# Reading a nanobody interface on a Pseudomonas response regulator

The surface covered by this nanobody, on a response regulator from Pseudomonas, combines one face of a helix, neighbouring strands and several loops. It is largely hydrophobic, with charged side chains scattered around it. None of these binders was made or assayed, and all structures and binding effects are computed predictions.

Target sequence: MIHKSSRILIADEQHFFRLRIERVLNQLGYHRIAPVQSITELRRLVDYAYAPFDILILNEKFSNQNSFAPLAFCLDSPQILSALIYGSEKLVAGSVIRCGKVSICDATFVDRAELQWIISSTDNSIPVQDTVRYPY

Starting nanobody: QVQLQESGGGLVQPGGSLRLSCAASGSISSINIMGWYRQTPGNQRELVATITSVGLPFYADSLKGRFTISRENAENTVYLQMNSLKPEDTAIYYCKYWKILGLYNILSYWGQGTQVTVSS

In silico complex, binder last:
Amino acid sequence: MIHKSSRILIADEQHFFRLRIERVLNQLGYHRIAPVQSITELRRLVDYAYAPFDILILNEKFSNQNSFAPLAFCLDSPQILSALIYGSEKLVAGSVIRCGKVSICDATFVDRAELQWIISSTDNSIPVQDTVRYPY
Amino acid sequence: QVQLQESGGGLVQPGGSLRLSCAASGSISSINIMGWYRQTPGNQRELVATITSVGLPFYADSLKGRFTISRENAENTVYLQMNSLKPEDTAIYYCKYWKILGLYNILSYWGQGTQVTVSS
């Protein structure tokens, strides 16, 4: 179950997108939010956390460092309990790929629907699935 | 419980091409991710590319355009097509398999590595 004290990271290099996601999360009652603009900052927060982060919301284009790949980072980070990677331009429109605790979608920016979906996904017993097609 | 067998490495001239293969066997999961890392002496392994079981690829930014990851699910095999090779691409290339058994149950496995040498 995701509760209102959940710890949420938002990783996007663009300030506008971080602010937009934070505002929607605030409207949904989530206030423990850490916006992150760089991979160095993200790694530091994750590596030195006392407790895991409940949700990481991550732009696929976050960081252009050679060694960073969003999917592998999320899968290999035990301090991240769930993740949404958005902006994946290679997906069929309206589809979501689920790789365990990581969801990948084509949305170019994240709105209430995507945020509500990821929150409900981390709060349930949904079986592991390759592909989920959500309604348009 | 998952065994990975890499092949396709070797010596190549700058500008040449190689195709790496990695076959996974053993207790294969239907939901999995396969990928390639590379390592030079004295450095940590660095990601090259990953591909999901539905064929969605992710690349390290600097390698996009020269390297292509693909997979054949019937054979549980991942490929890395490496074109326009440079001496800087010289490394041991490792296959990685993420076995996804549940929301929080993710196991990973590594291959033994295959050497790629691009002579200057």
């Amino acid at each position: 179950m995701i509760h209102k004290s959940s710890r949420i990271l938002i990783a996007d290099e663009q300030h506008f997108f971080r602010l937009r996601i934070e505002r929607v999360l605030n409207q949904l009652g989530y206030h423990r939010i850490a916006p992150v603009q760089s991979i160095t900052e993200l790694r530091r927060l994750v590596d030195y956390a006392y407790a895991p982060f409940d949700i990481l919301i991550l732009n696929e284009k976050f960081s252009n460092q050679n060694s960073f790949a969003p999917l592998a980072f999320c899968l290999d980070s035990p301090q991240i309990l769930s993740a949404l990677i958005y902006g994946s331009e290679k997906l069929v429109a309206g589809s979501v790929i689920r790789c365990g605790k990581v969801s990948i979608c084509d949305a170019t920016f994240v709105d209430r629907a995507e945020l509500q979906w990821i929150i409900s996904s981390t709060d349930n017993s949904i079986p592991v699935q390759d592909t989920v097609r959500y309604p348009y | 419980q998952v065994q990975l067998q890499e092949s396709g490495g070797g010596l190549v001239q700058p500008g040449g091409s190689l195709r790496l293969s990695c076959a996974a066997s053993g207790s294969i999961s239907s939901i999995n991710i396969m990928g390639w890392y590379r390592q030079t002496p004295g450095n940590q392994r660095e990601l090259v590319a990953t591909i999901t079981s539905v064929g969605l690829p992710f690349y390290a930014d600097s390698l996009k355009g020269r390297f292509t990851i693909s997979r054949e699910n019937a054979e549980n095999t991942v490929y890395l097509q490496m074109n326009s090779l440079k001496p800087e691409d010289t490394a041991i290339y490792y296959c990685k398999y993420w076995k996804i058994l549940g929301l929080y149950n993710i196991l990973s496995y590594w291959g033994q590595g295959t050497q790629v040498t691009v002579s200057s």

Numbering is sequential along each chain and follows no antibody scheme. In the starting model, CDR1 and CDR3 met the target helix carrying L71, A72, L75 and D76, along with target C99 on a strand. CDR2 covered target K90, L91, I97 and I104. Every change below is in the binder, and each mutant was compared with the parent sequence, meaning the best design up to that point.

## 1. Position 104

The first mutant changed Y to P at position 104 in CDR3, where the tyrosine had rested against target L81.

Predicted affinity held steady, and the parent sequence stayed. Proline only grazed target L81 and K101, and binder L103 lost its backbone hydrogen bond to K101, while small contacts appeared with target G100 and L75. The aromatic ring seemed dispensable.

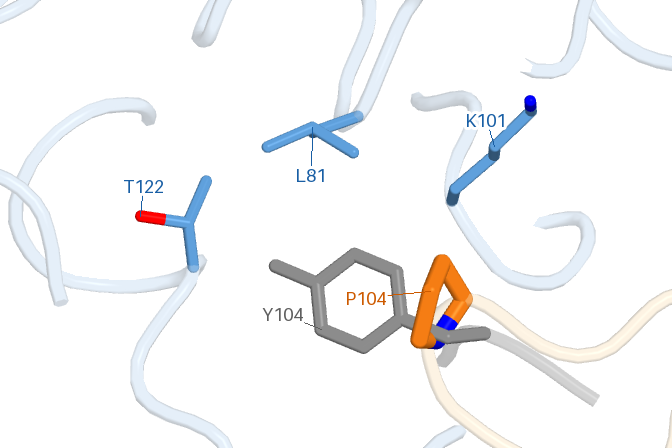
Y to P at position 104 near target L81, K101 and T122, with the old side chain gray, the new one orange and target residues blue. Each close-up shows one of several predicted models, with close polar atoms joined by dashes; only those that persist from model to model count as bonds in the text.

## 2. Positions 56 and 104

This mutant combined L to Q at position 56 in CDR2 with Y to T at position 104. The leucine had lain among target K90, L91, I97 and I104, and the tyrosine against target L81.

It scored level with the parent sequence and was not kept. Glutamine still reached target L91 and I97, whereas threonine made no lasting contact. Both sites apparently tolerated a polar residue, even with less packing.

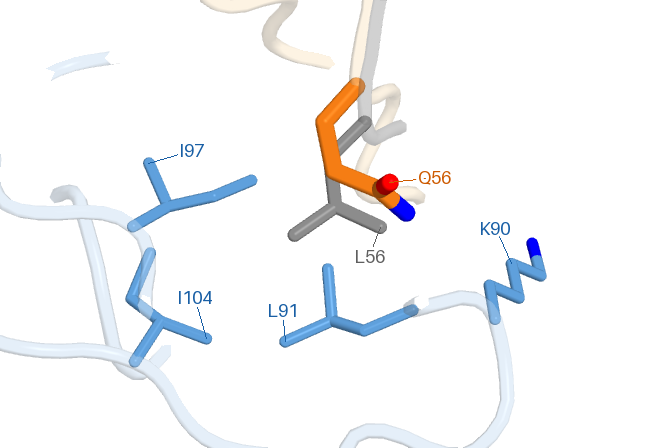
L to Q at position 56, with target K90, L91, I97 and I104.

## 3. Positions 98 and 103

CDR3 received W to R at position 98 and L to R at position 103. The tryptophan had covered target A72, L75 and D76 and hydrogen-bonded to D76. The leucine had touched target K101, and their backbones shared a hydrogen bond.

Predicted affinity fell sharply, and the mutant was discarded. No reliable binding geometry emerged. Losing the broad indole ring on the helix was a plausible cause, although an arginine beside target K101 could also have contributed.

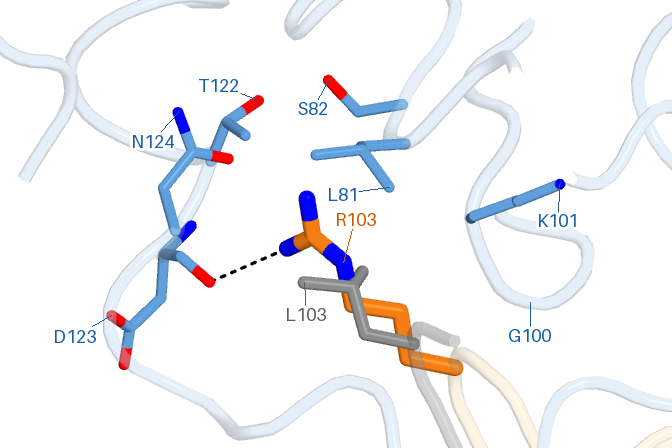
L to R at position 103, with target residues including G100, K101, T122 and N124.

## 4. Positions 33 and 106

The changes were I to Y at position 33 in CDR1 and I to Q at position 106 in CDR3. Binder I33 had nestled against target L71, L75 and C99, and binder I106 against target K101.

The modelled interaction got weaker, so the parent sequence remained. Tyrosine kept the old contacts and hydrogen-bonded to the backbone of target C99, while glutamine bonded to the backbone of target L75. However, binder I100 left C99 and binder L103 lost its backbone bond to target K101. The new hydrogen bonds may have come at the cost of seating CDR3 properly.

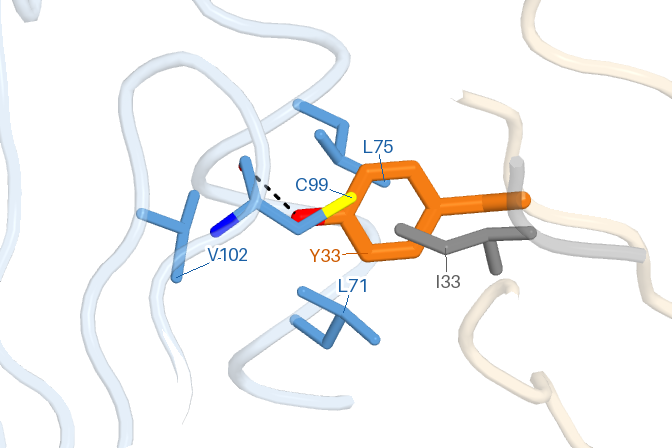
I to Y at position 33, with target L71, L75, C99 and V102.

## 5. Positions 104 and 108

Here Y to R at position 104 accompanied S to I at position 108, both in CDR3. The tyrosine had contacted target L81, and the serine had no consistent partner.

This mutant scored above the parent sequence and replaced it. Arginine kept the contact with target L81, as its long aliphatic stem allows, and isoleucine brushed target D76. These modest differences did not explain the gain or show which change supplied it.

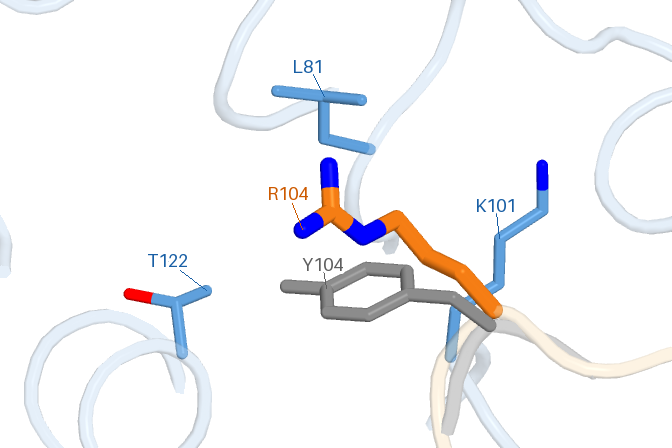
Y to R at position 104, with target L81, K101 and T122.

## 6. Positions 31 and 103

I to Y at position 31 in CDR1 was paired with L to D at position 103. The isoleucine had leaned on target V128 and Q129, and the leucine had its packing and backbone bond with target K101.

The result was a predicted loss, and neither change was kept. Aspartate preserved the backbone bond and formed a salt bridge with target R98, but tyrosine touched only target Q129. Lost packing, or the cost of stripping water from a charge, may have outweighed the salt bridge.

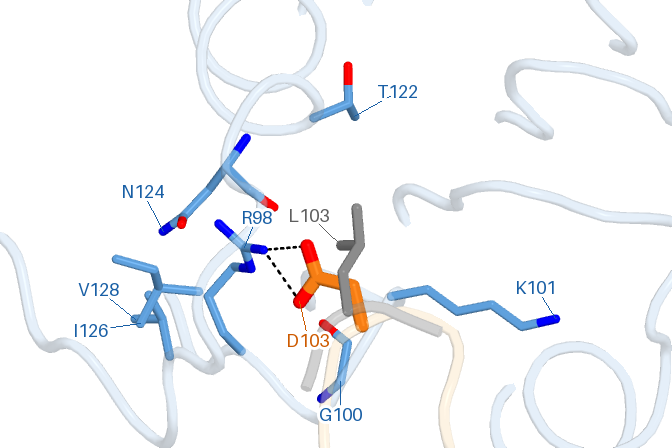
L to D at position 103, with target residues including R98, G100 and K101.

## 7. Positions 31 and 98

This mutant carried I to W at position 31, which had contacted target V128 and Q129, and W to K at position 98, which had spanned target A72, L75 and D76.

It scored far below the parent sequence, could not be placed on the target with confidence, and was dropped. As in mutant 3, a positive charge offered to target D76 seemed a poor substitute for the ring, though the bulk at position 31 may have added to the loss.

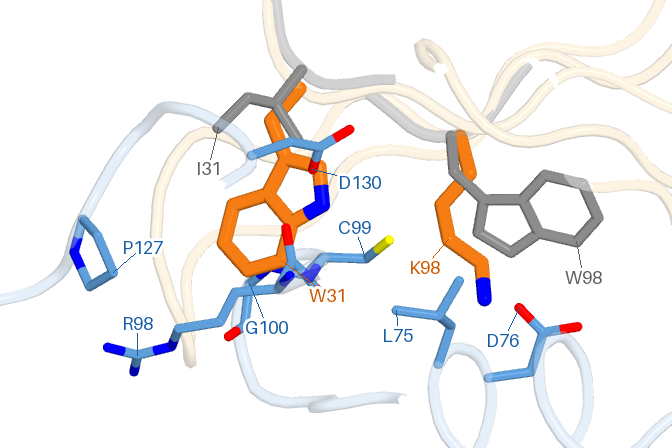
I to W at position 31 and W to K at position 98, laid onto the parent sequence's pose, with target residues including L75, D76, C99 and D130.

## 8. Position 59

Y to F at position 59 removed a hydroxyl from a CDR2 residue that only skimmed target F68 and K90.

Predicted binding was essentially unchanged, and tyrosine was retained. Phenylalanine had no persistent target contact, consistent with a peripheral position.

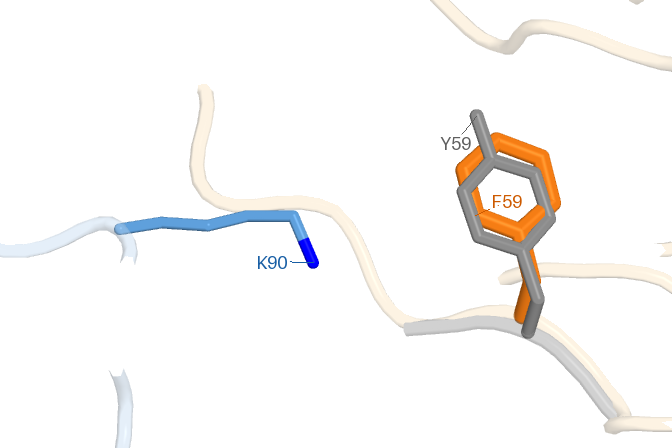
Y to F at position 59, with target K90.

## 9. Positions 31 and 33

CDR1 received I to T at position 31 and I to V at position 33. The former isoleucine had touched target V128 and Q129, the latter target L71, L75 and C99.

Predicted affinity rose, and this became the parent sequence. Threonine stayed against target V128 and hydrogen-bonded to target D130, valine kept the hydrophobic contacts, and binder L103 reached target N124. Smaller side chains may have fitted more comfortably while adding a polar bond, but their separate effects were unknown.

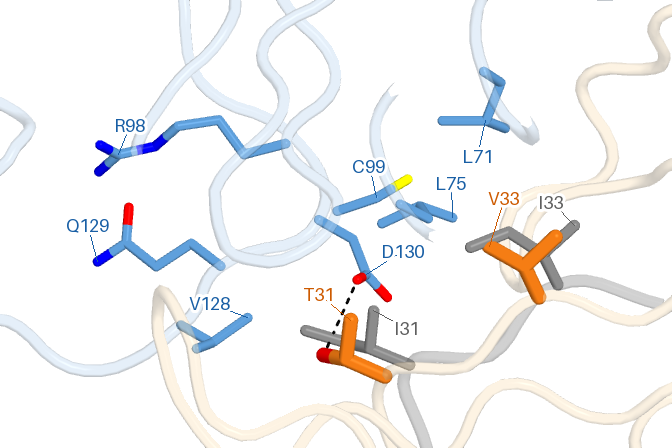
I to T at position 31 and I to V at position 33, with target residues including L71, L75, C99, V128 and D130.

## 10. Positions 56 and 104

The changes were L to F at position 56 and R to V at position 104. The leucine had contacted target K90, L91, I97 and I104. In the current parent sequence, the arginine lay against target L81 and K101 and hydrogen-bonded to target N124 and the L81 backbone.

There was no clear predicted gain or loss, so both were set aside. Phenylalanine kept its neighbours except target I104, and valine touched only target L81. The arginine's hydrogen bonds therefore looked nonessential, unless the phenylalanine compensated for them.

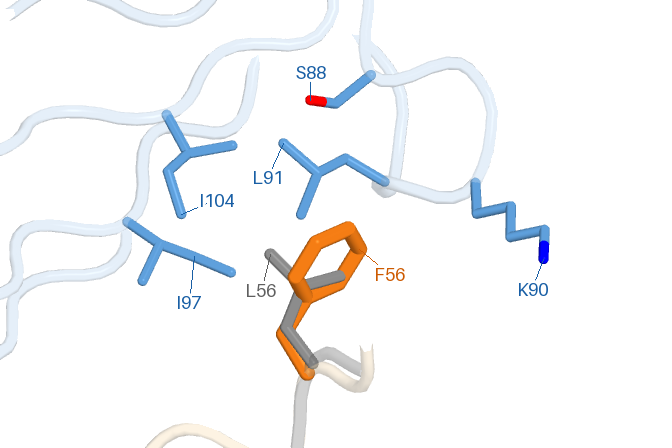
L to F at position 56, with target S88, K90, L91, I97 and I104.

## 11. Positions 96 and 103

K to R at position 96 in CDR3 came with L to V at position 103. The lysine had formed a salt bridge with target D76. The leucine had touched target T122 and N124 while bonding to target K101 through the backbone.

The modelled interaction was about as strong as before, and the parent sequence stood. Both the salt bridge and the backbone bond survived, although binder W98 lost its packing against target D76. The substitutions probably conserved the chemistry that mattered.

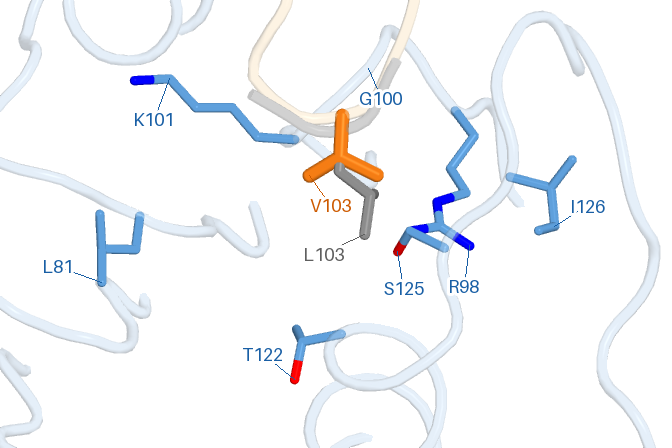
L to V at position 103, with target residues including G100, K101 and T122.

## 12. Position 57

This mutant changed P to T at position 57 in CDR2, where proline had sat against target K90.

The change was predicted to strengthen binding and was carried forward. Threonine hydrogen-bonded to target K90 through both backbone and side chain. Proline has neither a backbone NH nor a hydroxyl, so the added polar groups were the likely reason. With no accompanying change, this gain belonged to position 57.

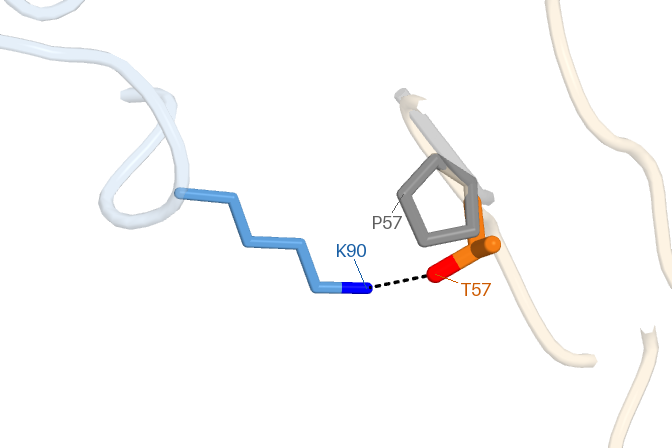
P to T at position 57, with target K90.

## 13. Position 58

F to S at position 58 in CDR2 removed a ring that had lain across target F68, A69 and P70.

The mutant scored alongside the parent sequence and was not adopted. Serine made only glancing contact with target A69 and K90. Despite its size, the ring apparently contributed little.

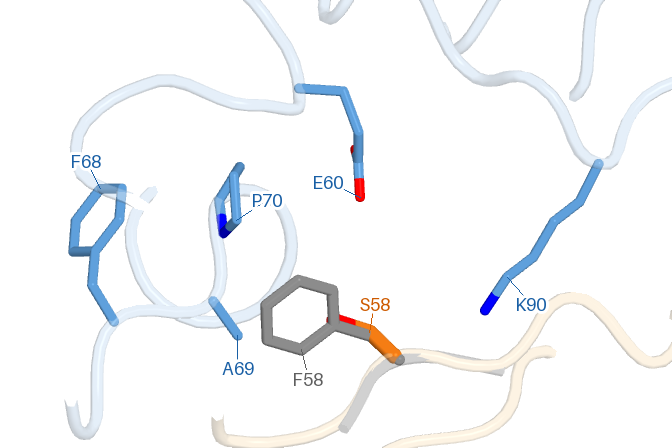
F to S at position 58, with target E60, F68, A69, P70 and K90.

## 14. Positions 53 and 58

CDR2 received S to D at position 53, which had just reached target D130, and F to Y at position 58, which had covered target F68, A69 and P70.

Predicted affinity stayed about the same, leaving the parent sequence in place. Aspartate found no stable partner, while tyrosine kept the packing and bonded to the backbone of target F68. Binder T31 lost its bond to target D130, and binder V33 left target L71 and C99, so gains and losses may have cancelled.

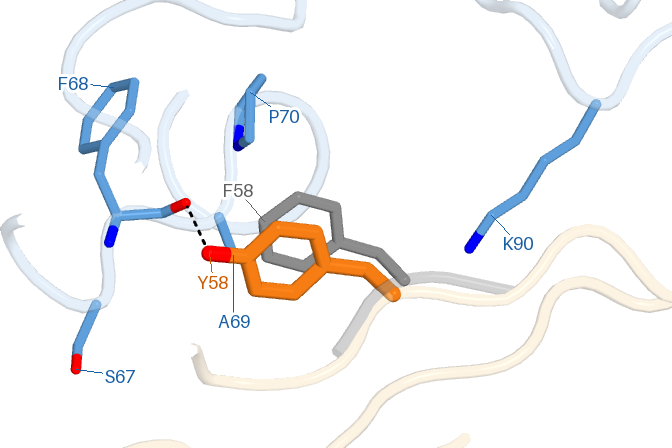
F to Y at position 58, with target S67, F68, A69, P70 and K90.

## 15. Positions 58 and 98

F to Y at position 58 was now combined with W to M at position 98. The phenylalanine had contacted target F68 through P70, and the tryptophan had covered the helix and bonded to target D76.

A large predicted loss ruled this mutant out. Tyrosine lay against target E60 and A69 through L71. Methionine still touched target A72, L75 and D76 but lacked the hydrogen bond, and binder V33 lost its hydrophobic contacts. Because Y58 had been tolerated in mutant 14, methionine was the likelier cause, suggesting that hydrophobicity alone could not replace the indole.

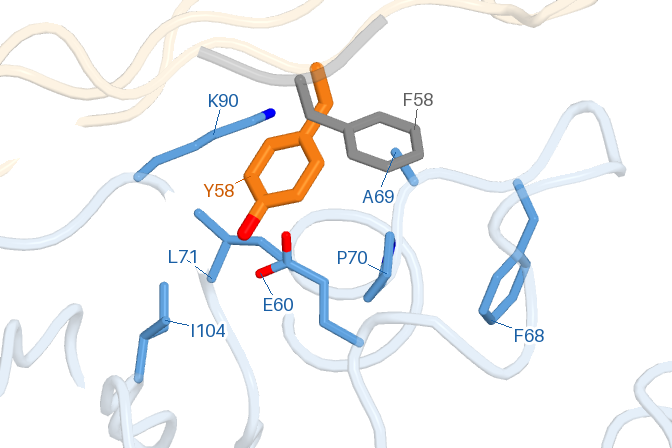
F to Y at position 58, with target residues including E60, A69, P70 and L71.

## 16. Positions 54 and 98

The changes were V to R at position 54 in CDR2 and W to Y at position 98. Valine had touched target I97 and D130, and tryptophan target A72, L75 and D76.

The pair was predicted to weaken binding and was rejected. Arginine left target I97 and hydrogen-bonded to target T131. Tyrosine lost target A72 but kept L75 and the bond to D76, which binder framework residue Y37 also reached. The loss was milder than with other replacements of W98, perhaps because an aromatic hydrogen-bond donor remained, and R54 may have shared the blame.

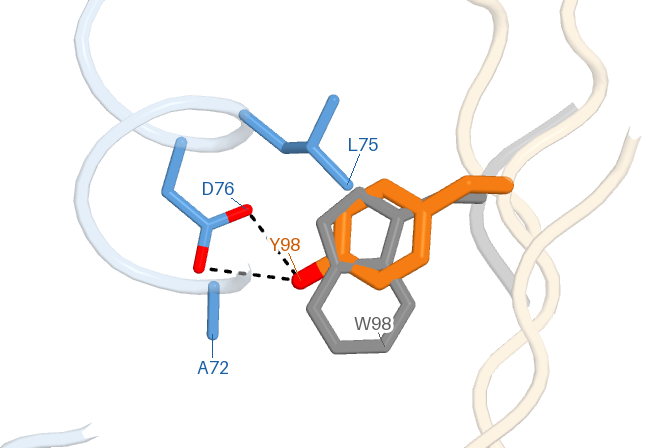
W to Y at position 98, with target A72, L75 and D76.

## 17. Positions 33 and 52

V to L at position 33 was paired with T to I at position 52 in CDR2. Valine had contacted target L71, L75 and C99, and threonine target C99.

The modelled interaction neither strengthened nor weakened appreciably, and the parent sequence was retained. Leucine exchanged target C99 for A72, and isoleucine lightly touched target L71, I97 and C99. Binder L103 lost target T122 and N124. The extra aliphatic bulk seemed mainly to redistribute contacts.

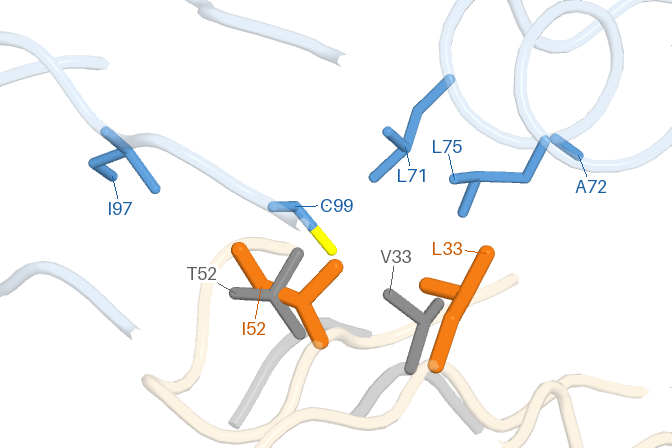
V to L at position 33 and T to I at position 52, with target L71, A72, L75, I97 and C99.

## 18. Positions 96 and 98

This mutant changed K to N at position 96 and W to S at position 98. Both old residues had engaged target D76, lysine by a salt bridge and tryptophan by a hydrogen bond alongside its helix packing.

Predicted affinity fell steeply, and the mutant was abandoned. Its placement on the target was too uncertain to read contacts from. Removing the charge and the ring together probably left the helix without an anchor.

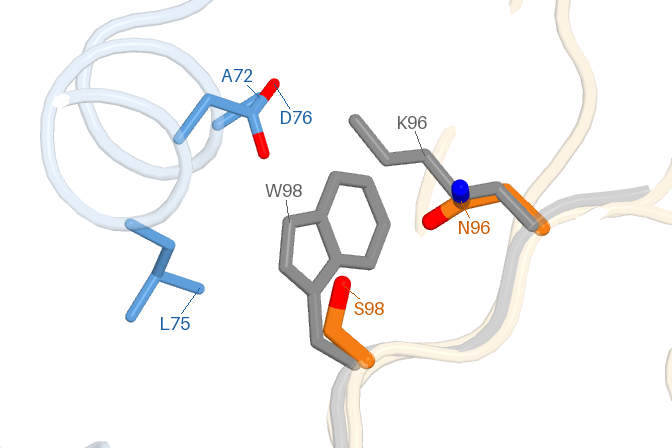
K to N at position 96 and W to S at position 98, laid onto the parent sequence's pose, with target A72, L75 and D76.

## The resulting design

The best design was mutant 12: QVQLQESGGGLVQPGGSLRLSCAASGSISSTNVMGWYRQTPGNQRELVATITSVGLTFYADSLKGRFTISRENAENTVYLQMNSLKPEDTAIYYCKYWKILGLRNILIYWGQGTQVTVSS

It scored far above the starting nanobody, with a confidently predicted interface. It carried T31, V33, T57, R104 and I108, accumulated from mutants 5, 9 and 12.

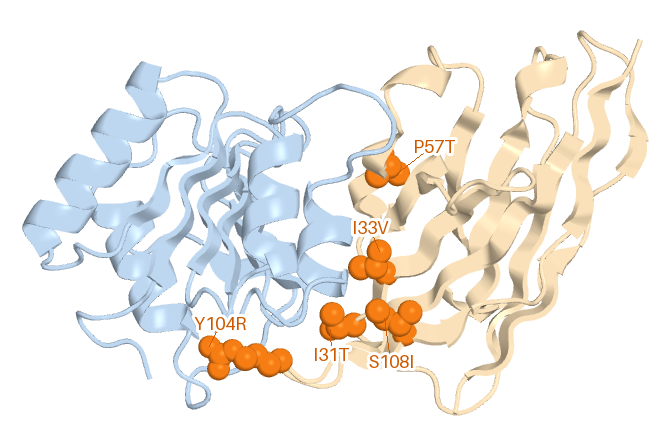
The whole final complex, with the target pale blue, the binder pale orange and side chains that differ from the start as orange spheres.

## What this target wants from a binder

Above all, the predictions favored tryptophan at binder position 98, covering target A72 and L75 and hydrogen-bonding to D76. Every mutant lacking it scored lower, although each also carried another change. Beside it, lysine or arginine at position 96 maintained a salt bridge to D76.

Around that core, the models favored an aliphatic residue at position 33 against target L71, L75 and C99, and threonines at positions 31 and 57 to hydrogen-bond with target D130 and K90. Leucine or valine suited position 103, next to target K101. R104 and I108 brought a predicted gain as a pair, although position 104 accepted varied side chains, as did 56 and 58.

The predictions argued against replacing W98 and, more tentatively because the changes came in pairs, against aromatic bulk at 31 or 33 and charges at 54 or 103. A new hydrogen bond or salt bridge was no guarantee of a predicted gain when existing contacts were lost with it.